The target was a PAAR domain-containing protein from Acinetobacter.

Target sequence: MNSFMQQSHKQMKTIIGNIMAKPNFLKDLTFQDLQNLTDDEKAQLLEAEQLYNQQKPKSIYLLAVNGSKTKNGGLVRTLSNNYQLEGVSIACVGDEVLYADGTTSKIISGAGEAYFIDGRAAALVGSRVENGDEVVDTTLYSHTIVLYDDQPKPQNFLNHD

Starting nanobody, numbered sequentially like the target: QVQLVESGGGLVQAGGSLRLSCAASERTSSRFLMGWFRQAPGKEREFVAAIDWSGRYIDYADSVKGRFTISRDNNKNTISLQMNSLKPEDTAVYYCAASGEIGYMRYSDNYDHWGQGTQVTVSS

Co-folded model of the target and the binder:
Amino acid sequence: MNSFMQQSHKQMKTIIGNIMAKPNFLKDLTFQDLQNLTDDEKAQLLEAEQLYNQQKPKSIYLLAVNGSKTKNGGLVRTLSNNYQLEGVSIACVGDEVLYADGTTSKIISGAGEAYFIDGRAAALVGSRVENGDEVVDTTLYSHTIVLYDDQPKPQNFLNHD
Amino acid sequence: QVQLVESGGGLVQAGGSLRLSCAASERTSSRFLMGWFRQAPGKEREFVAAIDWSGRYIDYADSVKGRFTISRDNNKNTISLQMNSLKPEDTAVYYCAASGEIGYMRYSDNYDHWGQGTQVTVSS
């Protein structure tokens, strides 16, 4: 395994085996170095970058939606159905939770600057409610927020007041 | 497999305009996030602009806000970047990117598909 292709696989294995090491992907190359690569070499570096990123430690967050349940038996009610994913209205900070006794309380935390809908942060499974409750489920699993451990968190992500 | 192809790069004088386009393959109807990143000589790749599937969530890097406009046509599986009032500092390779998931738009690691880039050169 002494071809350039073998050297490329050796680089990829080293990067994968040492996730803490800084990778040398297309984004790390100088303008001059990019011009020295063939299209096939560029494609290989792109694929290696995708594989590296897929393996990085990350957290996955689910969106709260109209009809999401809370820990204390509330139901999320969106103020608007103007923004839907797969026919389901996405909940936001400021939307209400409705309880069986007719009382309501407002969602107070969400995705922060990671995902805004018309100026309001999207609400998540794990969003807090002003009365101390928490959103605990959703019906929308096809679209998630992914945050990597080695990146700064977005401002106000799951911040309560 | 998703393939992204950029077009519209070139040489332009400072103060001029360019319009970049990025087409996604026919095998992918639409991606949740699509955006533009750029890499100048000797610099790390940086965020330029991104847009969600609905066109209602849009973000711009501070350095391009007011000069660049991202748009999306889901019927054609394309995004575009209208670049006005170009400066020499805008010289870079511009990359189109897409993600099937929601992530923080500014971080390149949230994008799982990339084009091979198109060169933009702004002369003074």
């Amino acid at each position: 395994m002494n071809s350039f292709m073998q050297q490329s696989h050796k680089q990829m294995k080293t990067i994968i085996g040492n996730i803490m090491a800084k990778p040398n992907f297309l984004k790390d190359l100088t303008f001059q170095d990019l011009q020295n690569l063939t299209d096939d070499e560029k494609a290989q570096l792109l694929e290696a970058e995708q594989l590296y990123n897929q393996q990085k430690p990350k957290s996955i967050y689910l969106l709260a939606v109209n009809g999401s349940k809370t820990k204390n038996g509330g139901l999320v009610r969106t103020l608007s159905n103007n923004y839907q994913l797969e026919g389901v209205s996405i909940a936001c900070v400021g939307d209400e939770v409705l309880y069986a006794d007719g009382t309501t309380s407002k969602i107070i935390s969400g995705a922060g600057e990671a995902y805004f809908i018309d100026g309001r942060a999207a609400a998540l499974v794990g969003s807090r409610v002003e009365n101390g409750d928490e959103v605990v489920d959703t019906t929308l699993y096809s679209h998630t927020i992914v945050l990597y451990d080695d990146q700064p968190k977005p401002q106000n992500f799951l911040n309560h007041d | 497999q998703v393939q992204l192809v950029e077009s519209g790069g070139g040489l332009v004088q400072a103060g001029g305009s360019l319009r970049l386009s990025c087409a996604a393959s026919e095998r992918t109807s639409s991606r949740f996030l699509m955006g533009w990143f750029r890499q100048a000589p000797g610099k790390e790749r940086e965020f330029v602009a991104a847009i969600d599937w609905s066109g209602r969530y849009i973000d711009y890097a501070d350095s391009v806000k007011g000069r660049f406009t991202i748009s999306r046509d889901n019927n054609k599986n394309t995004i575009s970047l209208q670049m006005n009032s170009l400066k020499p500092e805008d010289t870079a390779v511009y990359y189109c990117a897409a993600s099937g998931e929601i992530g923080y738009m500014r971080y390149s690691d949230n994008y799982d598909h990339w084009g091979q880039g198109t060169q933009v050169t702004v002369s003074s």

All structures and binding effects described here were computed, and none has been tested experimentally.

## Variant 1: Tyr107Leu

The Tyr107Leu variant was predicted to lose much of its affinity relative to the starting design, which served as the reference. Tyr107, in the binder's CDR3, had rested against target Gln151 and Pro152. The variant could not be placed reliably, so contacts offered no explanation.

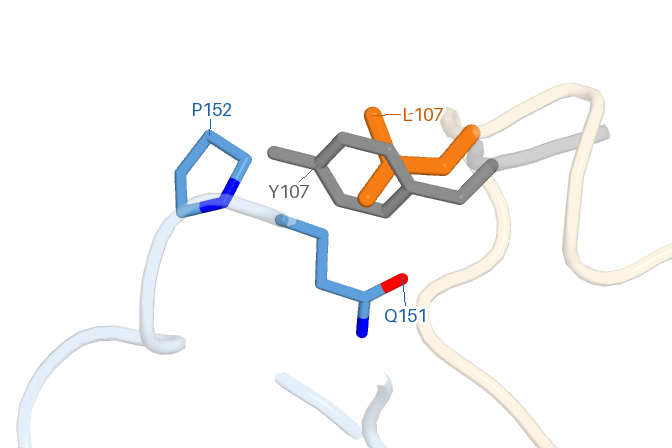
Tyr107Leu near target Gln151 and Pro152, with the old side chain gray, the new one orange and target residues blue. In every panel, a dashed line is a polar contact in that particular model; the discussion ignores those that don't recur across predictions.

## Variant 2: Tyr104Leu and Asn110Asp

The modeled interaction between the target and the Tyr104Leu/Asn110Asp variant suffered badly. In CDR3, Tyr104 had hydrogen-bonded to target Glu113 and touched Pro154, while Asn110 only grazed the target. No dependable binding mode emerged, and neither mutation could be singled out.

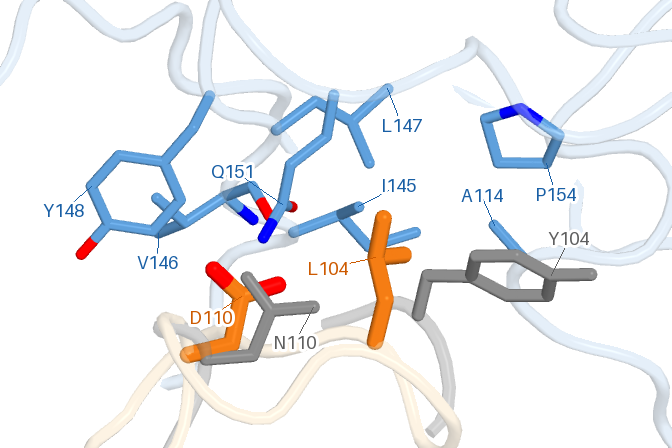
Tyr104Leu and Asn110Asp, overlaid on the reference pose, near target Ala114, Val146, Tyr148 and Gln151.

## Variant 3: Arg56Gly

Arg56Gly, compared with the reference, was predicted to roughly preserve affinity. Glycine gave up this CDR2 arginine's salt bridge with target Asp118 and its hydrogen bond to the Asn82 backbone. Those bonds appeared dispensable, perhaps offset by a new one between binder Asp52 and target Tyr115. The mutation was not retained.

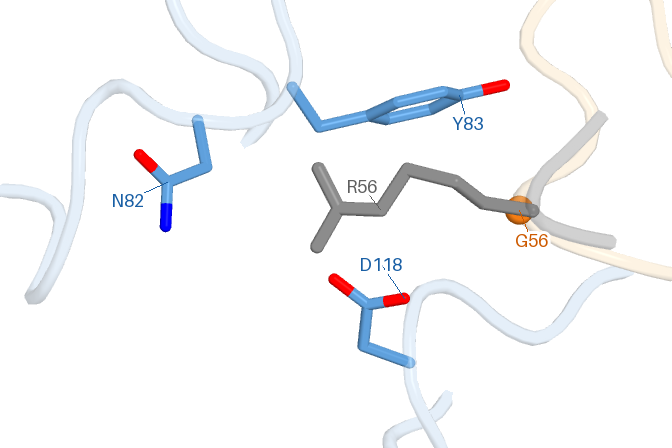
Arg56Gly near target Asn82, Tyr83 and Asp118.

## Variant 4: Tyr104Asp

The Tyr104Asp variant lost predicted affinity. It removed the ring that had lain against target Glu113 and Pro154. A carboxylate might have been repelled by Glu113, but the pose was too uncertain to confirm this.

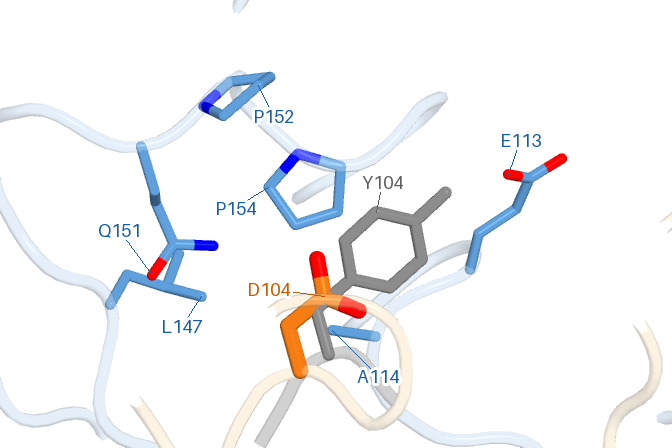
Tyr104Asp near target Glu113, Pro152 and Pro154.

## Variant 5: Gly100Ala

The computed interaction with the Gly100Ala variant was essentially unaffected. This CDR3 glycine had only brushed target His143, and alanine made no consistent contact. The added methyl seemed tolerated but unproductive, and the reference stood.

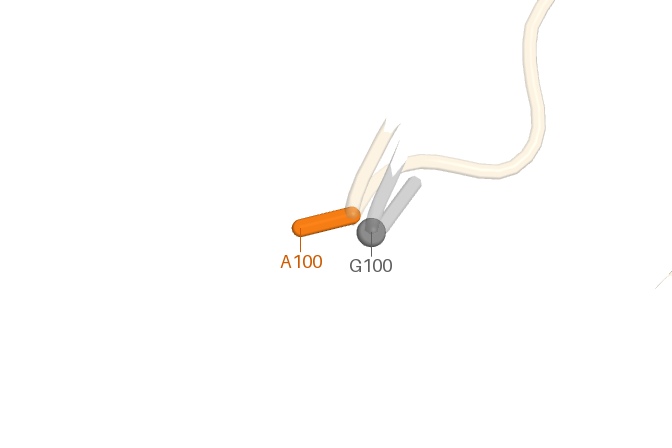
Gly100Ala, with no target residue near enough to show.

## Variant 6: Arg56Tyr

Arg56Tyr was predicted to reduce affinity. Tyrosine lost the arginine's polar bonds and only skimmed target Asn82 and Tyr83, while binder Pro41, in the framework, left target Phe31. Since glycine had been tolerated, poorly accommodated bulk seemed a likelier cause than the missing salt bridge.

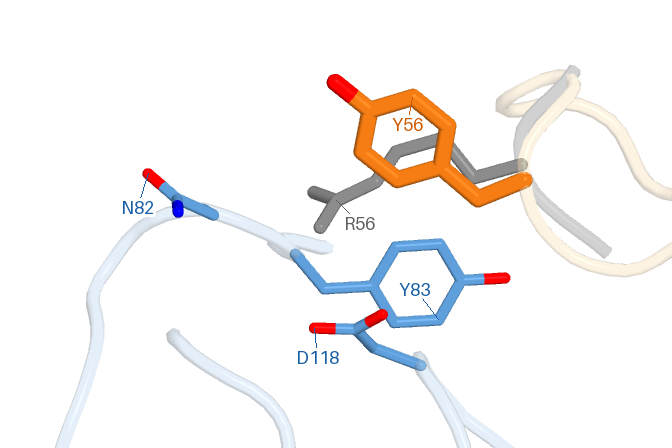
Arg56Tyr near target Asn82, Tyr83 and Asp118.

## Variant 7: Asp52Ser and Gly100Ala

The Asp52Ser/Gly100Ala variant showed a large predicted loss of affinity and no trustworthy pose. Asp52, in CDR2, had hydrogen-bonded to target Tyr83. The neutrality of Gly100Ala alone cast suspicion on Asp52Ser, although the combination could also have been responsible.

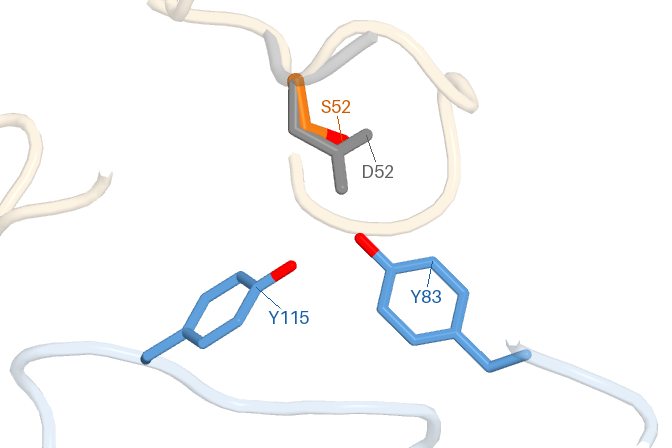
Asp52Ser, overlaid on the reference pose, near target Tyr83 and Tyr115.

## Variant 8: Ser54Phe

The modeled interaction with the Ser54Phe variant benefited. In CDR2, serine had touched only target Tyr83, whereas phenylalanine also reached Gln84, Leu85 and Ile90. Binder Asp52 switched its hydrogen bond from target Tyr83 to Tyr115. Covering this largely hydrophobic patch with a flat, nonpolar ring probably explained the gain, and the variant became the reference.

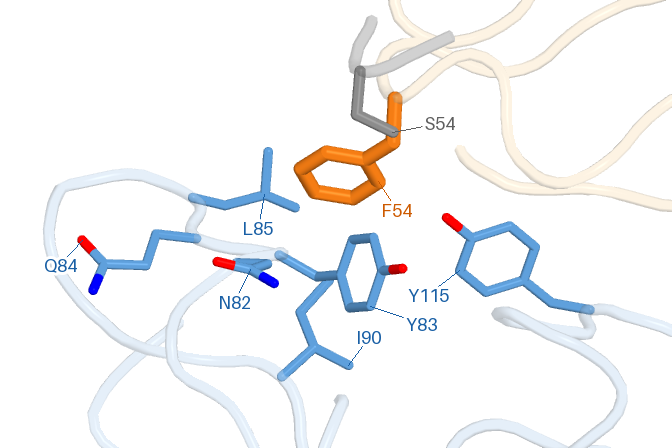
Ser54Phe among target Tyr83, Gln84, Leu85 and Ile90.

## Variant 9: Ile102Trp and Tyr104Phe

Ile102Trp with Tyr104Phe was predicted to reduce affinity sharply, leaving no credible pose. In CDR3, Ile102 had nestled against target Leu63, Tyr115 and Ile145, with its backbone hydrogen-bonded to those of Thr144 and Val146. Binder Tyr104 made only marginal contact in this reference. Tryptophan may have been too large for the site, but the mutations were not tested separately.

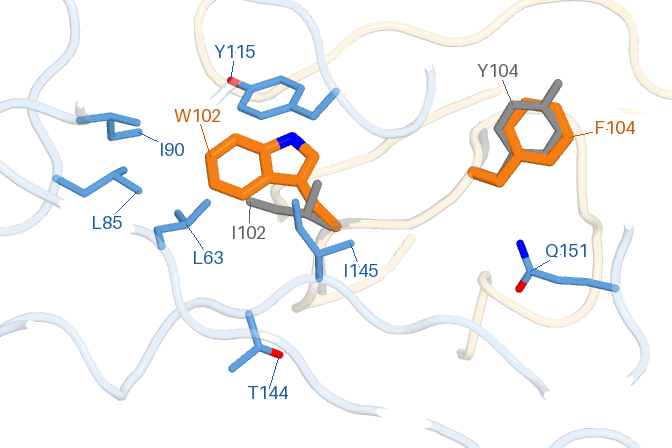
Ile102Trp and Tyr104Phe near target Leu63, Tyr115, Ile145 and Gln151.

## Variant 10: Asn110Tyr

The Asn110Tyr variant kept about the same predicted affinity. Where asparagine had scarcely reached target Val146, Tyr148 and Gln151, tyrosine lay against all three and hydrogen-bonded to Gln151 and the Val146 backbone. Binder Glu101, however, lost its bond to the target's Thr144 backbone. The extra contacts brought no net benefit, and the mutation was not kept.

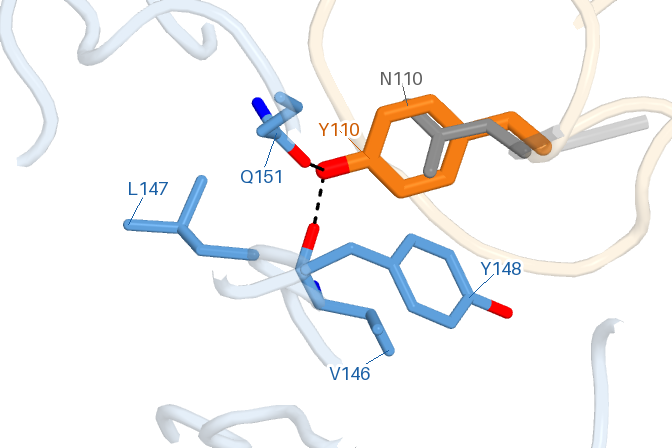
Asn110Tyr beside target Val146, Tyr148 and Gln151.

## Variant 11: Tyr57Phe and Glu101Gln

The computed interaction with the Tyr57Phe/Glu101Gln variant improved. In CDR2, Phe57 lost tyrosine's hydrogen bond to the target's Glu113 backbone but stayed against Tyr115 and Phe116 and added Ala114. In CDR3, Gln101 kept glutamate's contacts with target Thr144 and Val146. Binder Phe54 and Arg56 also reached target Ile117. Better nonpolar packing or removal of a charge could have helped, so neither mutation earned sole credit. Both entered the reference.

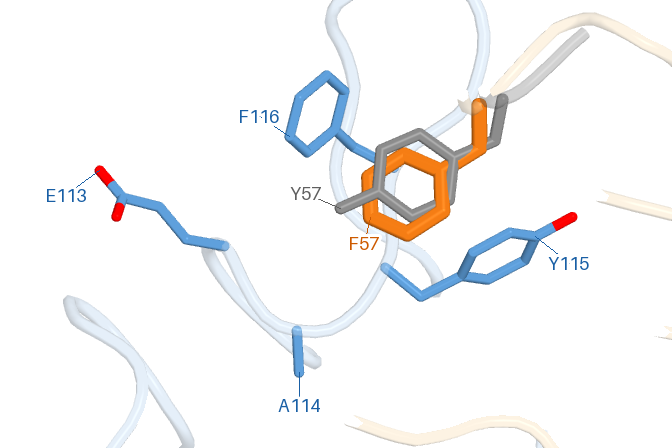
Tyr57Phe against target Glu113, Ala114, Tyr115 and Phe116.

## Variant 12: Phe54Leu and Asp112Leu

Phe54Leu with Asp112Leu was predicted to weaken binding greatly. Of phenylalanine's five target partners, Leu54 kept only Tyr83, and binder Phe32 in CDR1 lost target Leu85 and Tyr115. In CDR3, Leu112 preserved the backbone hydrogen bond to target Gln50. The contacts pointed toward position 54, without excluding a cost from losing the aspartate.

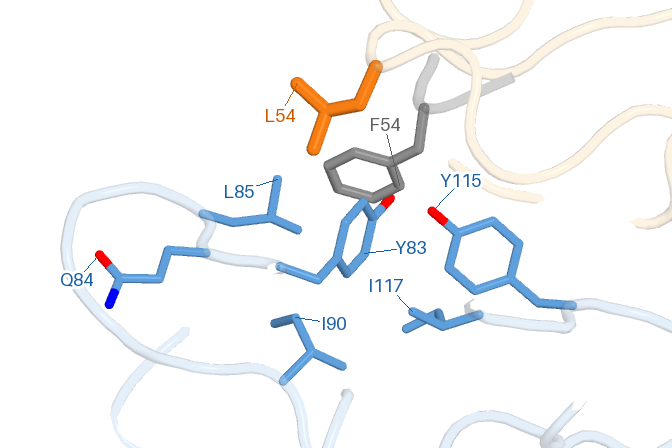
Phe54Leu near target Tyr83, Leu85, Ile90 and Ile117.

## Variant 13: Tyr107Ser

The Tyr107Ser variant gained predicted affinity. In the reference, tyrosine had hydrogen-bonded to target Lys56 and Asp150 and leaned on Tyr148 and Gln151. Serine made just one hydrogen bond, to Gln151. Elsewhere, binder Gly100 formed a backbone bond with target Thr144, and Phe32 replaced Ile102 against target Leu63. A small polar residue may have let CDR3 settle better, which leucine, on the starting design, apparently had not. This variant became the reference.

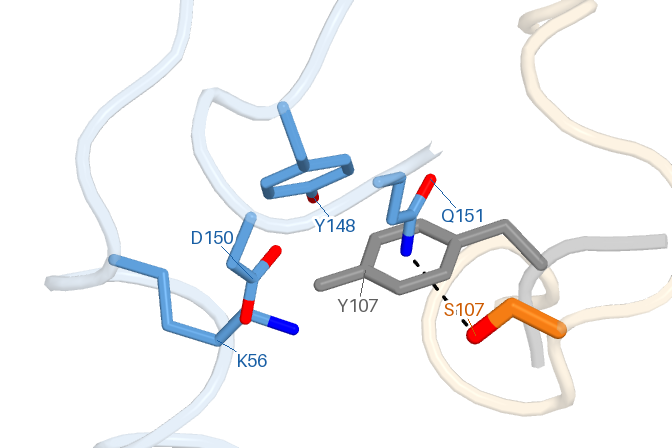
Tyr107Ser near target Lys56, Tyr148, Asp150 and Gln151.

## Variant 14: Ser29Tyr

The modeled interaction with the Ser29Tyr variant deteriorated severely. This CDR1 serine had touched target Ser142, but tyrosine found no stable partner. Binder Gly100 lost its backbone bond to target Thr144, and Phe32 left target Leu63. The larger residue may have unsettled these central contacts, at a cost that new bonds from binder Tyr104 did not repay.

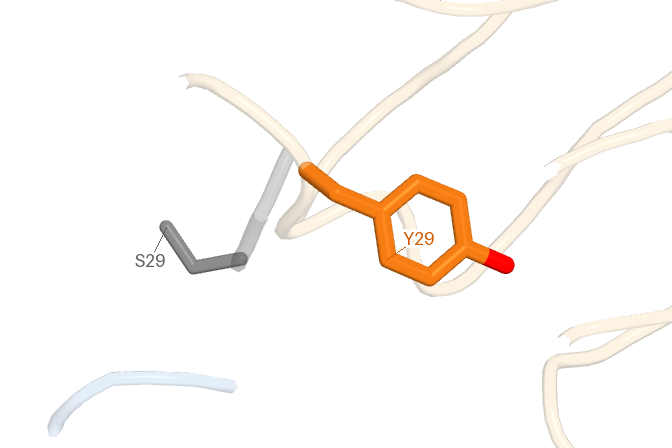
Ser29Tyr, with the old binder overlaid on the new pose and no target residue near enough to show.

## Variant 15: Phe54Tyr

Phe54Tyr was predicted to lower affinity greatly. Tyrosine stayed against target Tyr83 and Leu85 and hydrogen-bonded to the Gln84 backbone, but lost Ile117. The pose shifted, and binder Trp53 left target Leu85. The added hydroxyl presumably could not be satisfied without displacing the ring from its hydrophobic seat.

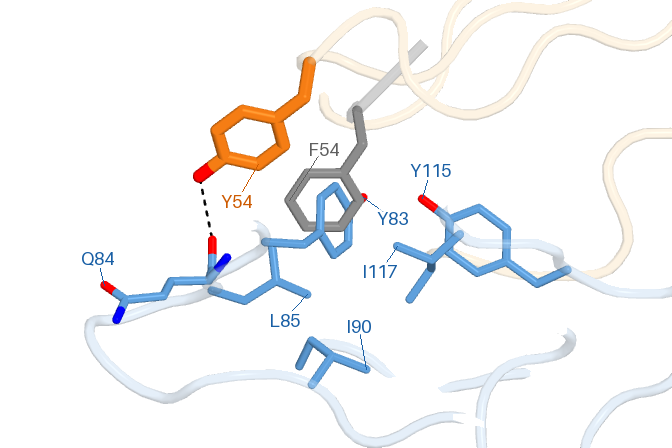
Phe54Tyr near target Tyr83, Gln84, Leu85 and Ile117.

## Variant 16: Asp109Leu

The Asp109Leu variant lost much of its predicted affinity. In CDR3, aspartate had formed a salt bridge with target Lys56 despite lying near the like-charged Glu49. Leucine touched target Asn53 and Tyr148 but could not pair with the lysine, and the backbone bond from binder Gly100 to target Thr144 disappeared. The salt bridge probably mattered more than the nearby repulsion.

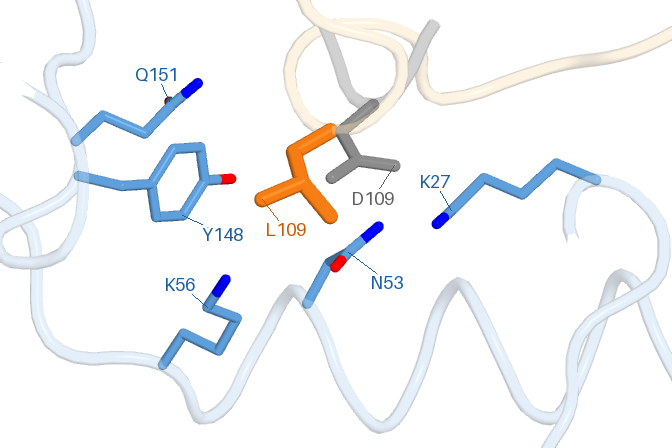
Asp109Leu near target Asn53, Lys56 and Tyr148.

## Variant 17: Ser108Leu

The computed interaction with the Ser108Leu variant suffered. Leucine pressed against target Lys27, which this CDR3 serine had only grazed, but neighboring Asp109 lost contact with target Asn53. The extra bulk may have nudged the loop out of place, and the reference was retained.

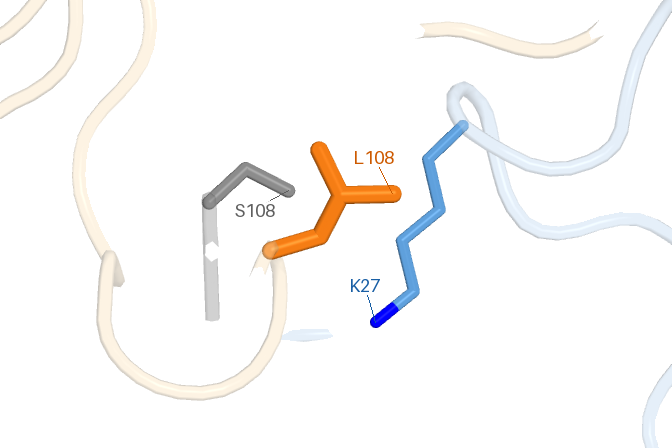
Ser108Leu beside target Lys27.

## The final design

Variant 13 was the best overall, carrying Ser54Phe, Tyr57Phe, Glu101Gln and Tyr107Ser. It was predicted to bind far better than the starting nanobody, and its interface was modeled with confidence.

Final sequence: QVQLVESGGGLVQAGGSLRLSCAASERTSSRFLMGWFRQAPGKEREFVAAIDWFGRFIDYADSVKGRFTISRDNNKNTISLQMNSLKPEDTAVYYCAASGQIGYMRSSDNYDHWGQGTQVTVSS

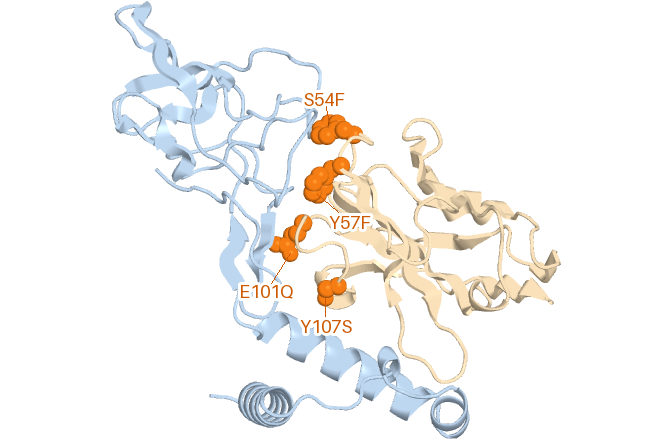
The final complex, with the target pale blue, the binder pale orange and mutated side chains as orange spheres.

## What the predictions favored

The predictions favored aromatic coverage of the target's hydrophobic surface. Phenylalanine was the best residue tried at binder position 54, spanning target Tyr83, Gln84, Leu85 and Ile117. Binder Phe57 covered target Ala114 to Phe116, and Asp52 hydrogen-bonded to target Tyr115. Phe32 and Trp53 completed the packing around target Leu85, though neither was varied.

In CDR3, the preferred design paired the backbones of Gly100 and Ile102 with the target's Thr144 to Val146 strand, supported by Gln101. The predictions also favored a small polar residue at binder position 107, facing target Gln151, and a negative charge at 109, facing target Lys56. Every variant replacing binder Tyr104 fared worse, although only aspartate was tried alone.

The substitutions to avoid, by these predictions, were tyrosine at binder positions 29, 54 and 56, and leucine at 107, 108 and 109. Asp52Ser, Phe54Leu and Ile102Trp remained suspect, having appeared only in paired mutations. Additional contacts at the mutated residue did not guarantee better predicted binding, and several of the costliest changes also disturbed contacts elsewhere in the interface.